Designing an antibody Fv against a bacterial PqqD family protein

How does an antibody grip a surface where oily and charged groups lie side by side? This site on a bacterial PqqD family protein spreads across helices, strands and loops, with leucines set among serines and acidic side chains. Covering a leucine is usually favorable, but burying a charge is costly unless a partner replaces the water it loses.

The target sequence: MMKQDKYNFVLYIPEITHKQYRLNDEGKVILDLGLNPMKKLMGKLVNRQPISDIELDELSSSAWLNINGERSILDLARIQSEKTGDDIDESVRRIVQFIRYISKRGWIKFKGYKKN

The starting Fv: VH: QVQLQQSDAELVKPGASVKISCKASGYTKKLLGMHWAKQKPEQGLEWIGYILTSLGAAKYNEKFKGKATLTADKSSSTAYMQLNSLTSEDSAVYFCKRNLRDHWGQGTTLTVSS VL: DIQMTQSPASLSVSVGETVTITCRASENINNNLAWYQQKQGKSPQLLVYAASNLADGVPSRFSGSGSGTQYSLKINSLQSEDFGSYYCQHIGQFPVTFGGGTRLEIK

Co-folded model of the target and the binder:
């Protein structure tokens, strides 16, 4: 991943690579952790607490859905700022945190960066 | 009880645009997910896209990028689908559907003819 | 994208018979599969979700089964109201895709 000494990280363009995700009853995104069926079954049998995939909250679900391989991280933050009424700096912090989280797990890649 | 009421059938000329609405009633004031699908006469179903109506975030089937634009109005609990540059291939019944366990809207028939 | 291959494309059967419609996914969809029934001129109606759970109000003569890439809808003792079209749909990733459909016809 390129360092920010030449390019601002918020100008990078993410693209979804983790295709195994679904929607819950409320329409929020659930990211499938890729656990094989036997591990899921054994976890339920041994520990009565469910082993579940990652459910994204409303804002993270919106951010995930807005990733289209054309929008920069800054574009995603601007969209969220406009829709929530939050200031742009707060929206940038949240989006960068979210993007770093899903990037660390390999669920996105970066196609390039958006000039300007 | 959730109900989806779609706008009336449309008869339009090639090259026009149309905006189909899907009004939800009985929804809670939380997040609502809405799918859109196309069905040509005597043919199968094609998924067009999904919109998270509270924040307007949308995903599209690649086949419909540029053709369809999904929007929503949270205050009226209405989702919209705009179809652009219409051709006879766009003549179909279009459905909205709440995510997962809900029923479908009644469908909106679009006829594009010269 | 996940390809959904549904078979048969059409089937001519009599009331009282038992039928099985199959749906094969091009990759594992982890039981994220739904079955719909559609009467001519009507919206689809959900029959089965999560591969095997009957939707509310669906008669027990319908059942869904399968896992991984192979799924089936079984209809025991067909009734006259069961004729129409049937579709599978995966919801395990975007884009969502439907099977090609099965037209179930009387005789």
């Amino acid at each position: 991943m390129m360092k920010q000494d030449k390019y601002n990280f918020v100008l990078y363009i993410p693209e979804i690579t983790h295709k195994q995700y679904r929607l819950n009853d409320e329409g929020k995104v659930i990211l499938d952790l890729g656990l094989n069926p036997m591990k899921k079954l054994m976890g339920k049998l041994v520990n009565r607490q469910p082993i579940s995939d990652i459910e994204l909250d409303e804002l993270s679900s919106s951010a995930w859905l807005n990733i289209n391989g054309e929008r920069s991280i800054l574009d995603l933050a601007r969209i969220q700022s406009e829709k929530t009424g939050d200031d742009i700096d707060e929206s940038v912090r949240r989006i960068v945190q979210f993007i770093r989280y899903i990037s660390k797990r390999g669920w996105i890649k970066f196609k390039g960066y958006k000039k300007n | 009880q959730v109900q989806l009421q779609q706008s009336d059938a449309e008869l339009v000329k090639p090259g026009a645009s149309v905006k189909i609405s899907c009004k939800a009633s009985g929804y809670t004031k939380k997040l609502l997910g809405m799918h859109w699908a196309k069905q040509k006469p005597e043919q199968g179903l094609e998924w067009i896209g999904y919109i998270l109506t509270s924040l307007g975030a949308a995903k599209y089937n690649e086949k419909f990028k540029g053709k369809a634009t999904l929007t929503a109005d949270k205050s009226s609990s209405t989702a919209y689908m705009q179809l652009n540059s219409l051709t006879s291939e766009d003549s179909a019944v279009y459905f909205c559907k709440r995510n997962l366990r809900d029923h479908w809207g009644q469908g909106t028939t679009l006829t594009v003819s010269s | 994208d996940i390809q959904m291959t549904q078979s048969p494309a059409s089937l001519s059967v009599s009331v009282g018979e038992t039928v099985t419609i199959t749906c094969r996914a091009s990759e594992n969809i982890n039981n994220n599969l739904a079955w719909y029934q559609q009467k001519q001129g009507k919206s689809p109606q959900l029959l089965v979700y999560a591969a095997s759970n009957l939707a509310d109000g669906v008669p027990s003569r319908f059942s869904g089964s399968g896992s991984g890439t192979q799924y089936s809808l079984k209809i025991n003792s067909l009734q006259s109201e069961d004729f129409g079209s049937y579709y599978c749909q995966h919801i395990g990733q975007f884009p969502v895709t439907f099977g090609g459909g099965t037209r179930l016809e009387i005789k």

Antibody residues carry H: for the heavy chain or L: for the light chain, and residues without a prefix belong to the target. Numbering is sequential along each chain. All structures and outcomes here are computed, and none has been checked by experiment. Each round edits the template, the best design so far.

1. H:Leu55 in CDR-H2 rests against helical Glu58, Leu59 and Ser62, while L:Gly92 in CDR-L3 shares a backbone hydrogen bond with Tyr21. Is H:Leu55 to Asn with L:Gly92 to Val a gain or a loss for binding, in your view? A large predicted loss, so the template stays. The variant finds no reliable binding position. Asparagine may be too polar for the helix face, or valine may distort the loop, and the pair leaves both possibilities open.

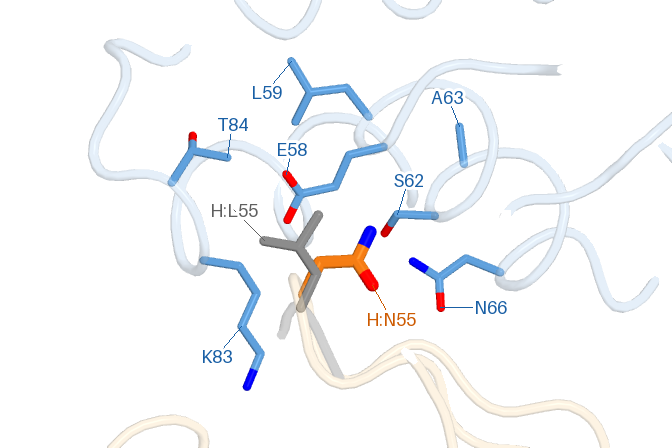
H:Leu55 to Asn is overlaid on the template's pose near Glu58, Leu59 and Ser62, with the old side chain gray, the new one orange and target residues blue. Each close-up shows one of several predicted models, with close polar atoms joined by dashes; the text goes by what most predictions agree on, which may be fewer bonds.

2. H:Arg101 in CDR-H3 forms a salt bridge with Asp25, and L:Gly92 has its backbone bond to Tyr21. Which direction does binding move with H:Arg101 to Asn and L:Gly92 to Trp? Downward, by prediction. H:Asn101 makes no lasting contact, while L:Trp92 lies against Gln20 and Asp32 without the backbone bond. A salt bridge appears between H:Lys30 and Glu58, but the new contacts apparently fail to repay those surrendered.

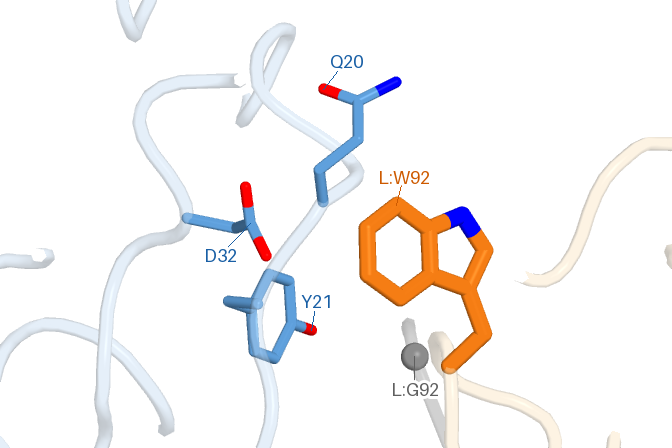
L:Gly92 to Trp is shown beside Gln20, Tyr21 and Asp32.

3. H:Leu31 in CDR-H1 touches Lys28 and Glu58, and L:Phe94 covers the strand residues Tyr21 and Leu23. Would you expect H:Leu31 to Phe with L:Phe94 to Val to keep, gain or lose binding? It is expected to gain, and both edits enter the template. H:Phe31 has no stable contact, but L:Val94 retains the packing and adds a backbone-to-backbone hydrogen bond with Tyr21. H:Lys30 also pairs with Glu58. Valine, smaller and comfortable in extended backbones, may let the loop settle against the strand, though neither edit can take the credit alone.

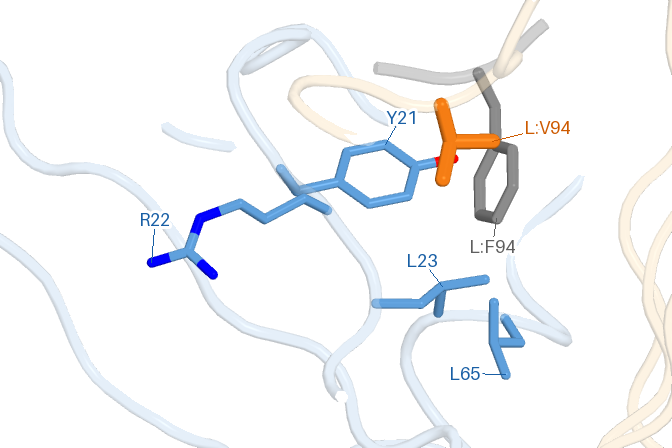
L:Phe94 to Val is shown with Tyr21, Arg22, Leu23 and Leu65.

4. H:Leu32 leans on Glu26, and H:Leu52 sits against Ser61, Ser62 and Leu65 on the helix. Would you call H:Leu32 to Phe with H:Leu52 to Arg a gain or a loss? The prediction is a heavy loss. No convincing complex forms. A long, charged arginine plausibly fits badly where leucine lay against the helix, although the phenylalanine may contribute.

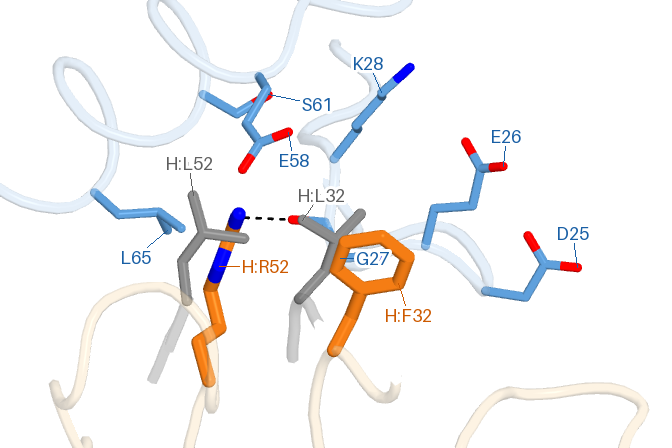
H:Leu52 to Arg and H:Leu32 to Phe appear near Glu26, Lys28, Ser61 and Leu65.

5. H:Leu52 shares its contact on Leu65 with H:Lys59, which also hydrogen bonds to the backbone of Ile67. Where does binding go with H:Leu52 to Gln and H:Lys59 to Phe? Far downward, as modelled. The antibody's placement becomes uncertain. Phenylalanine cannot supply lysine's side-chain hydrogen bond, and both replacements of H:Leu52 bring polar groups toward Leu65. That suggests a need for nonpolar packing, though each comes with another edit.

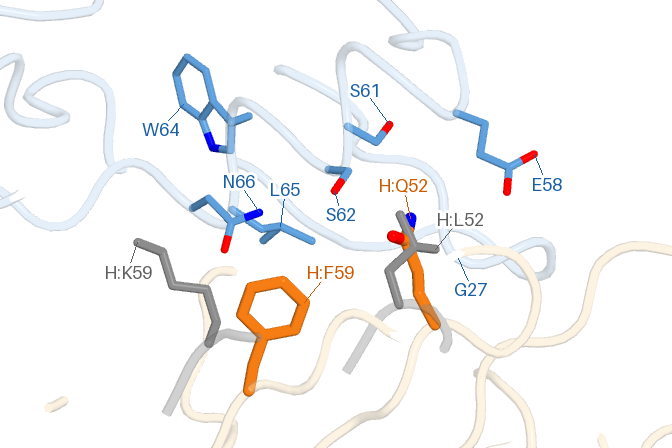
H:Leu52 to Gln and H:Lys59 to Phe appear with Ser61, Ser62, Leu65 and Asn66.

6. H:Gly33 only grazes Glu26, and H:Leu100 has no regular partner on the target. Should H:Gly33 to Val with H:Leu100 to Glu keep, gain or lose binding? It is predicted to lose a great deal. No dependable pose emerges, which the sparse original contacts do not explain. Perhaps valine disturbs the loop's shape, or glutamate is repelled by Asp25 and Glu26.

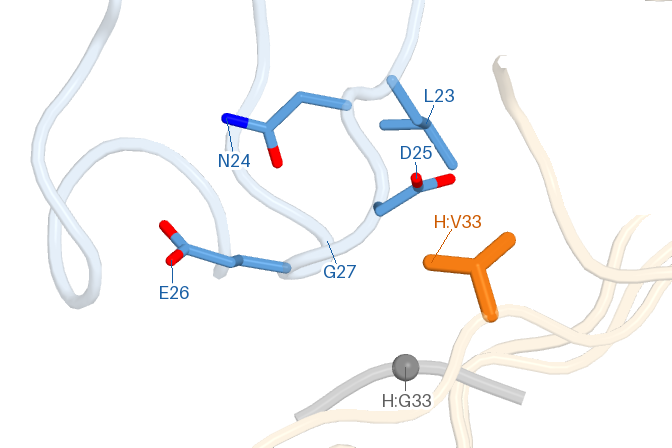
H:Gly33 to Val is shown beside the target segment from Leu23 to Gly27.

7. H:Tyr50 lies against Leu23, Gly27 and Leu65 and hydrogen bonds to the Gly27 backbone. Is H:Tyr50 to Gln a gain or a loss? A severe computed loss. The Fv no longer docks in a credible way, and here a single edit is responsible. Glutamine can still form hydrogen bonds, so the missing ingredient is probably the broad ring, which spans strand and helix while holding its hydroxyl in place.

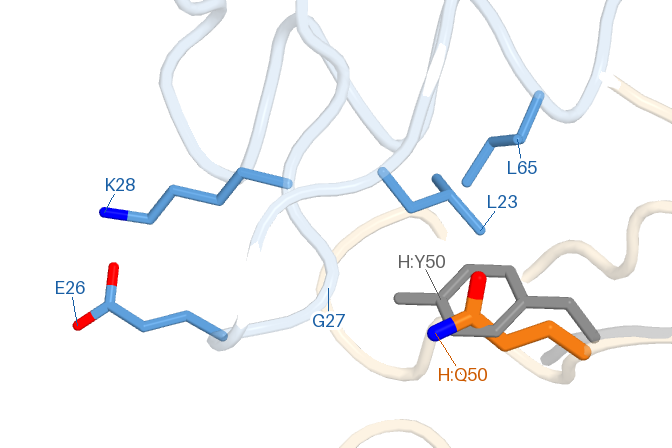
H:Tyr50 to Gln is overlaid on the template's pose among Leu23, Gly27 and Leu65.

8. L:Ile91 makes only glancing contact with Arg22. Which way does binding move with L:Ile91 to Gln? Upward in the prediction, and the edit joins the template. Glutamine touches Arg22 just as lightly, and the bridge from H:Lys30 to Glu58 disappears, so the contacts do not explain the gain. That bridge, at least, seems dispensable.

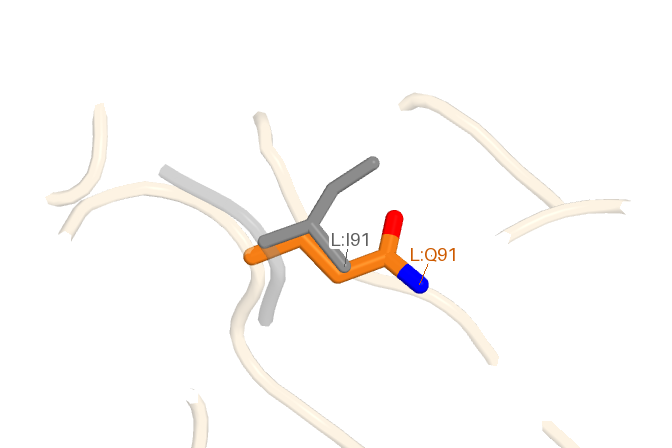
L:Ile91 to Gln is shown with no target residue near enough to draw.

9. H:Leu55 still rests on Leu59, Ser62 and the acidic Glu58. Do you expect H:Leu55 to Arg to keep, gain or lose binding? It is expected to lose badly. Although arginine could in principle pair with Glu58, no trustworthy arrangement results. This spot seems to value a compact hydrocarbon surface above a complementary charge.

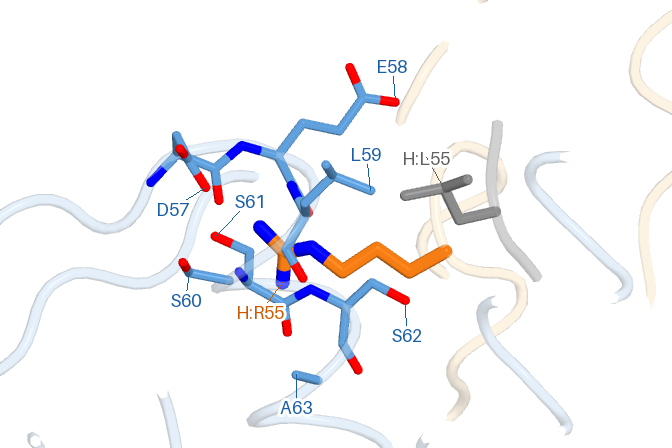
H:Leu55 to Arg is overlaid on the template's pose beside Glu58, Leu59 and Ser62.

10. H:Leu32 now lies against both Glu26 and Lys28. Is H:Leu32 to Phe, on its own, a gain or a loss? A predicted loss. The ring merely brushes Glu26 and gives up Lys28, suggesting that leucine's branched shape fits better. The setback is milder than in round 4, hinting that H:Arg52 adds harm there, although the templates differ.

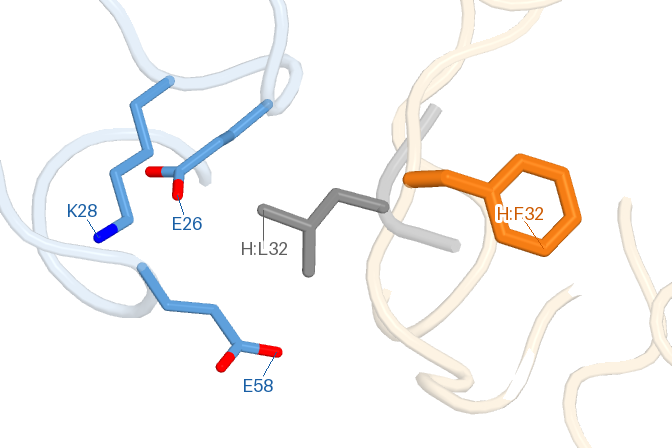
H:Leu32 to Phe is shown with Glu26, Lys28 and Glu58.

11. H:Lys30 currently has no persistent contact, while L:Gln93 lies along Lys19 and Gln20 and hydrogen bonds to the Lys19 backbone. Which direction does binding take with H:Lys30 to Ile and L:Gln93 to Tyr? Steeply downward, as computed. H:Ile30 remains unengaged. L:Tyr93 leaves Lys19, touches Gln20, Arg22 and Asp32, and hydrogen bonds to Asp32, while L:Gly92 gains a backbone bond with Leu23. Losing the Lys19 bond, or a positive charge near Glu58, may outweigh all these additions.

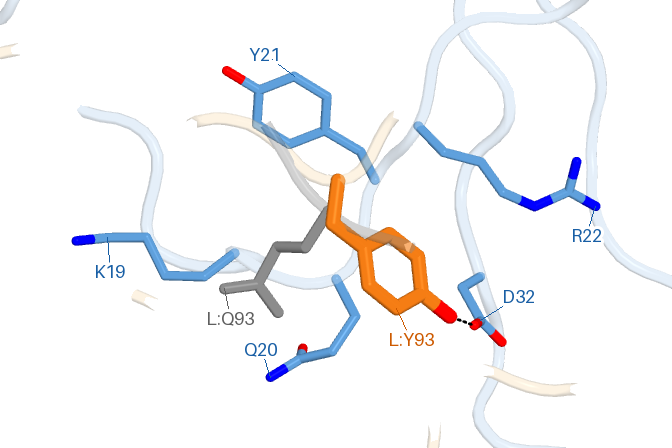
L:Gln93 to Tyr is shown among Lys19, Gln20, Arg22 and Asp32.

12. L:Val94 nestles against Tyr21 and Leu23, its backbone bonded to that of Tyr21. Will L:Val94 to Lys keep, gain or lose binding? It is predicted to lose heavily. The complex has no well-defined geometry. Both phenylalanine and valine can occupy this nonpolar patch, so the likely difficulty is burying lysine's charge.

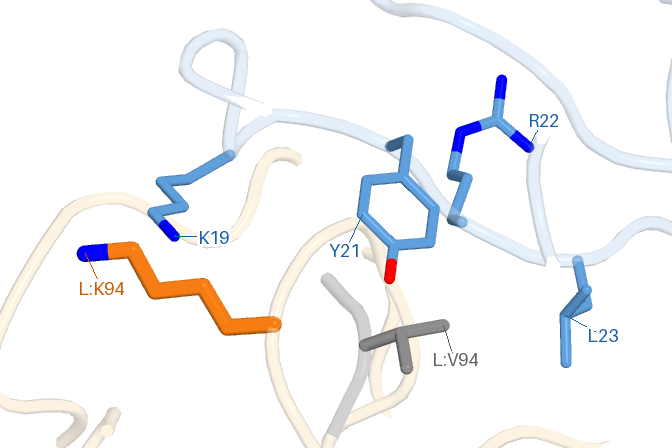
L:Val94 to Lys is overlaid on the template's pose near Lys19, Tyr21, Arg22 and Leu23.

13. L:Gly92 now just skims Tyr21, Arg22 and Asp32, and L:Gln93 holds Lys19 and Gln20. Would you judge L:Gly92 to Ile with L:Gln93 to Met a gain or a loss? A large modelled loss. L:Ile92 only brushes Tyr21 and Arg22, and L:Met93 keeps Gln20 but releases Lys19. As in round 11, the missing hydrogen bond is a suspect, though replacing a flexible glycine could also hurt.

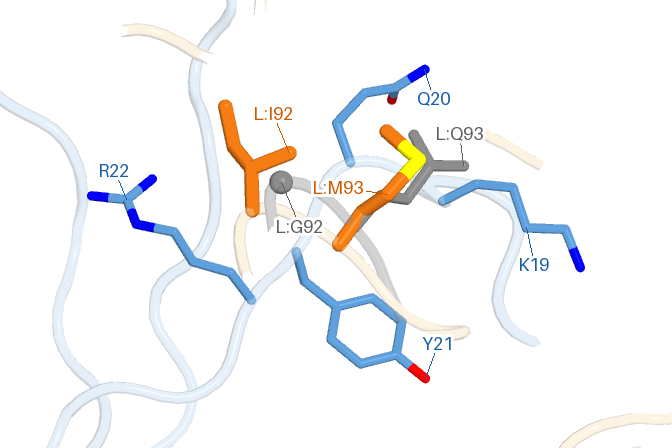
L:Gln93 to Met and L:Gly92 to Ile appear beside Lys19, Gln20, Tyr21 and Arg22.

14. Consider again H:Leu55, against Glu58, Leu59 and Ser62. Where does binding move with H:Leu55 to Glu? Sharply downward, says the prediction. No reliable docking is found. Repulsion from Glu58 may contribute, but arginine also fares badly, as does the pair containing asparagine. The explanation that fits all three is the loss of leucine's nonpolar packing.

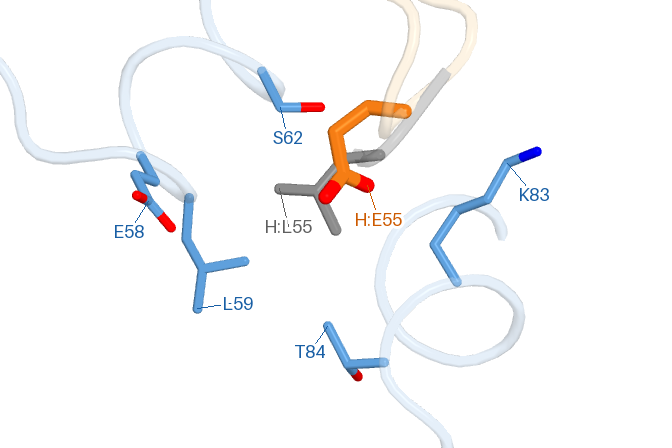
H:Leu55 to Glu is shown with Glu58, Leu59, Ser62, Lys83 and Thr84.

15. H:Ala57 sits against Ser62 and Leu65, and H:Arg101 lies along Asp25 in a salt bridge. Should H:Ala57 to Ser with H:Arg101 to Leu keep, gain or lose binding? It is expected to lose by a wide margin. The pose is too uncertain to read contacts from. Leucine cannot pair with Asp25, echoing round 2, and serine brings a hydroxyl toward Leu65, so either edit could be responsible.

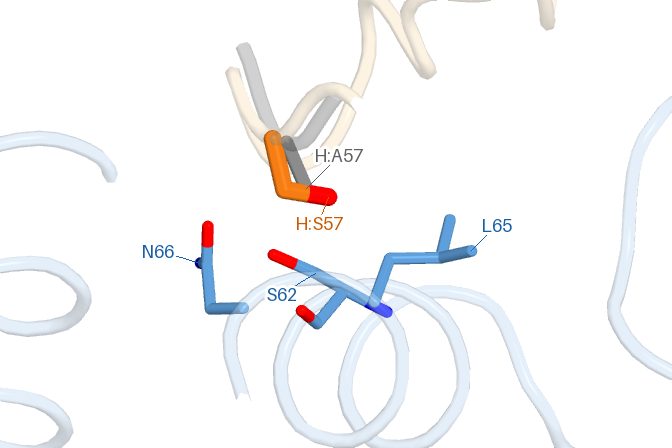
H:Ala57 to Ser is overlaid on the template's pose near Ser62, Leu65 and Asn66.

16. H:His35 and H:Leu100 each touch Leu23 only lightly. Is H:His35 to Tyr with H:Leu100 to Val a gain or a loss? A computed loss. H:Tyr35 now presses against Leu23, while H:Val100 grazes Asp25. The contacts offer no clear reason for the decline, though these residues may help support the neighboring loops.

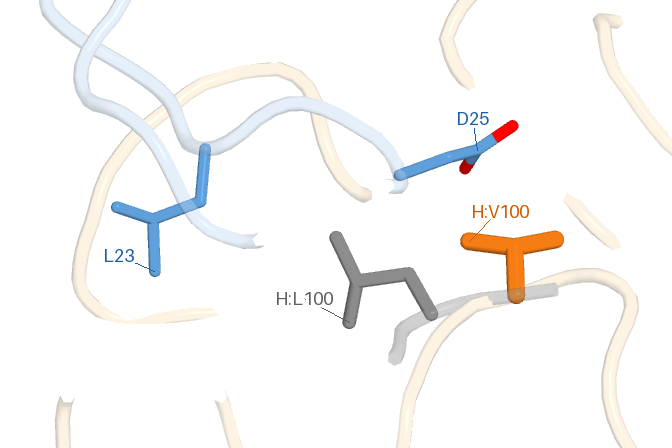
H:Leu100 to Val is shown with Leu23 and Asp25.

17. H:Leu32 rests on Glu26 and Lys28, and H:Ala57 on Ser62 and Leu65. Which way does binding go with H:Leu32 to Arg and H:Ala57 to Pro? A long way down, by prediction. H:Arg32 keeps Glu26 and forms a salt bridge with Glu58 but loses Lys28, as phenylalanine does. H:Pro57 keeps Leu65 and trades Ser62 for Asn66. Lost packing, or proline's constraint on the backbone, may cost more than the bridge returns.

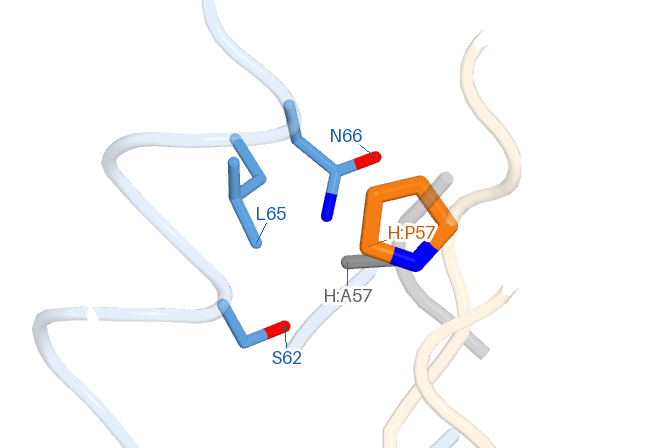
H:Ala57 to Pro is shown beside Ser62, Leu65 and Asn66.

The best design is the template from round 8, carrying H:Leu31 to Phe, L:Phe94 to Val and L:Ile91 to Gln. Its predicted binding is far better than that of the starting Fv, with moderate confidence in the modelled interface.

Its sequence: VH: QVQLQQSDAELVKPGASVKISCKASGYTKKFLGMHWAKQKPEQGLEWIGYILTSLGAAKYNEKFKGKATLTADKSSSTAYMQLNSLTSEDSAVYFCKRNLRDHWGQGTTLTVSS VL: DIQMTQSPASLSVSVGETVTITCRASENINNNLAWYQQKQGKSPQLLVYAASNLADGVPSRFSGSGSGTQYSLKINSLQSEDFGSYYCQHQGQVPVTFGGGTRLEIK

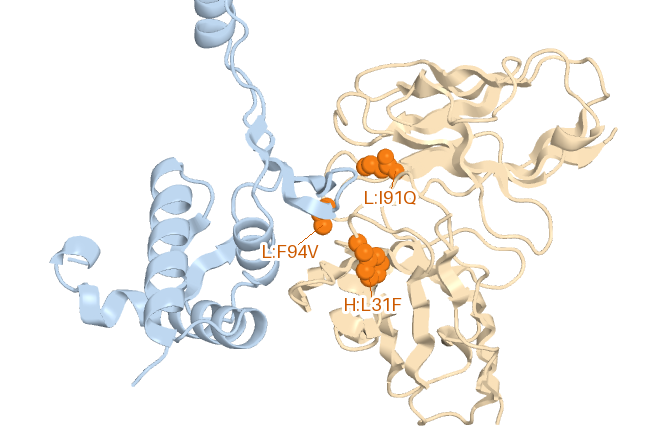
The whole final complex shows the target in pale blue and the binder in pale orange, with side chains that differ from the start as orange spheres.

What, then, does this target want from a binder? The clearest predictions, from single edits, favor an aromatic H:Tyr50 spanning Leu23 and Leu65, a nonpolar H:Leu55 on the helix, and a branched H:Leu32 against Glu26 and Lys28. They also favor a nonpolar residue over Tyr21 and Leu23, where L:Val94 combines packing with a backbone hydrogen bond, and they prefer glutamine to isoleucine at L:91 for reasons that remain unclear.

Paired edits suggest, less firmly, keeping H:Leu52 and a small H:Ala57 against the helix, and glycines at H:33 and L:92. They likewise support polar partners around this core: H:Arg101 for Asp25, L:Gln93 for the Lys19 backbone and H:Lys59 for the Ile67 backbone. H:Ser54 and H:Asn99 hydrogen bond to Glu58 and the Asp25 backbone respectively, but their importance is untested.

The predictions disfavor charged or polar replacements at the packing positions, even beside an opposite charge, and they give little reason to add bulk or to trade an established contact for a new one.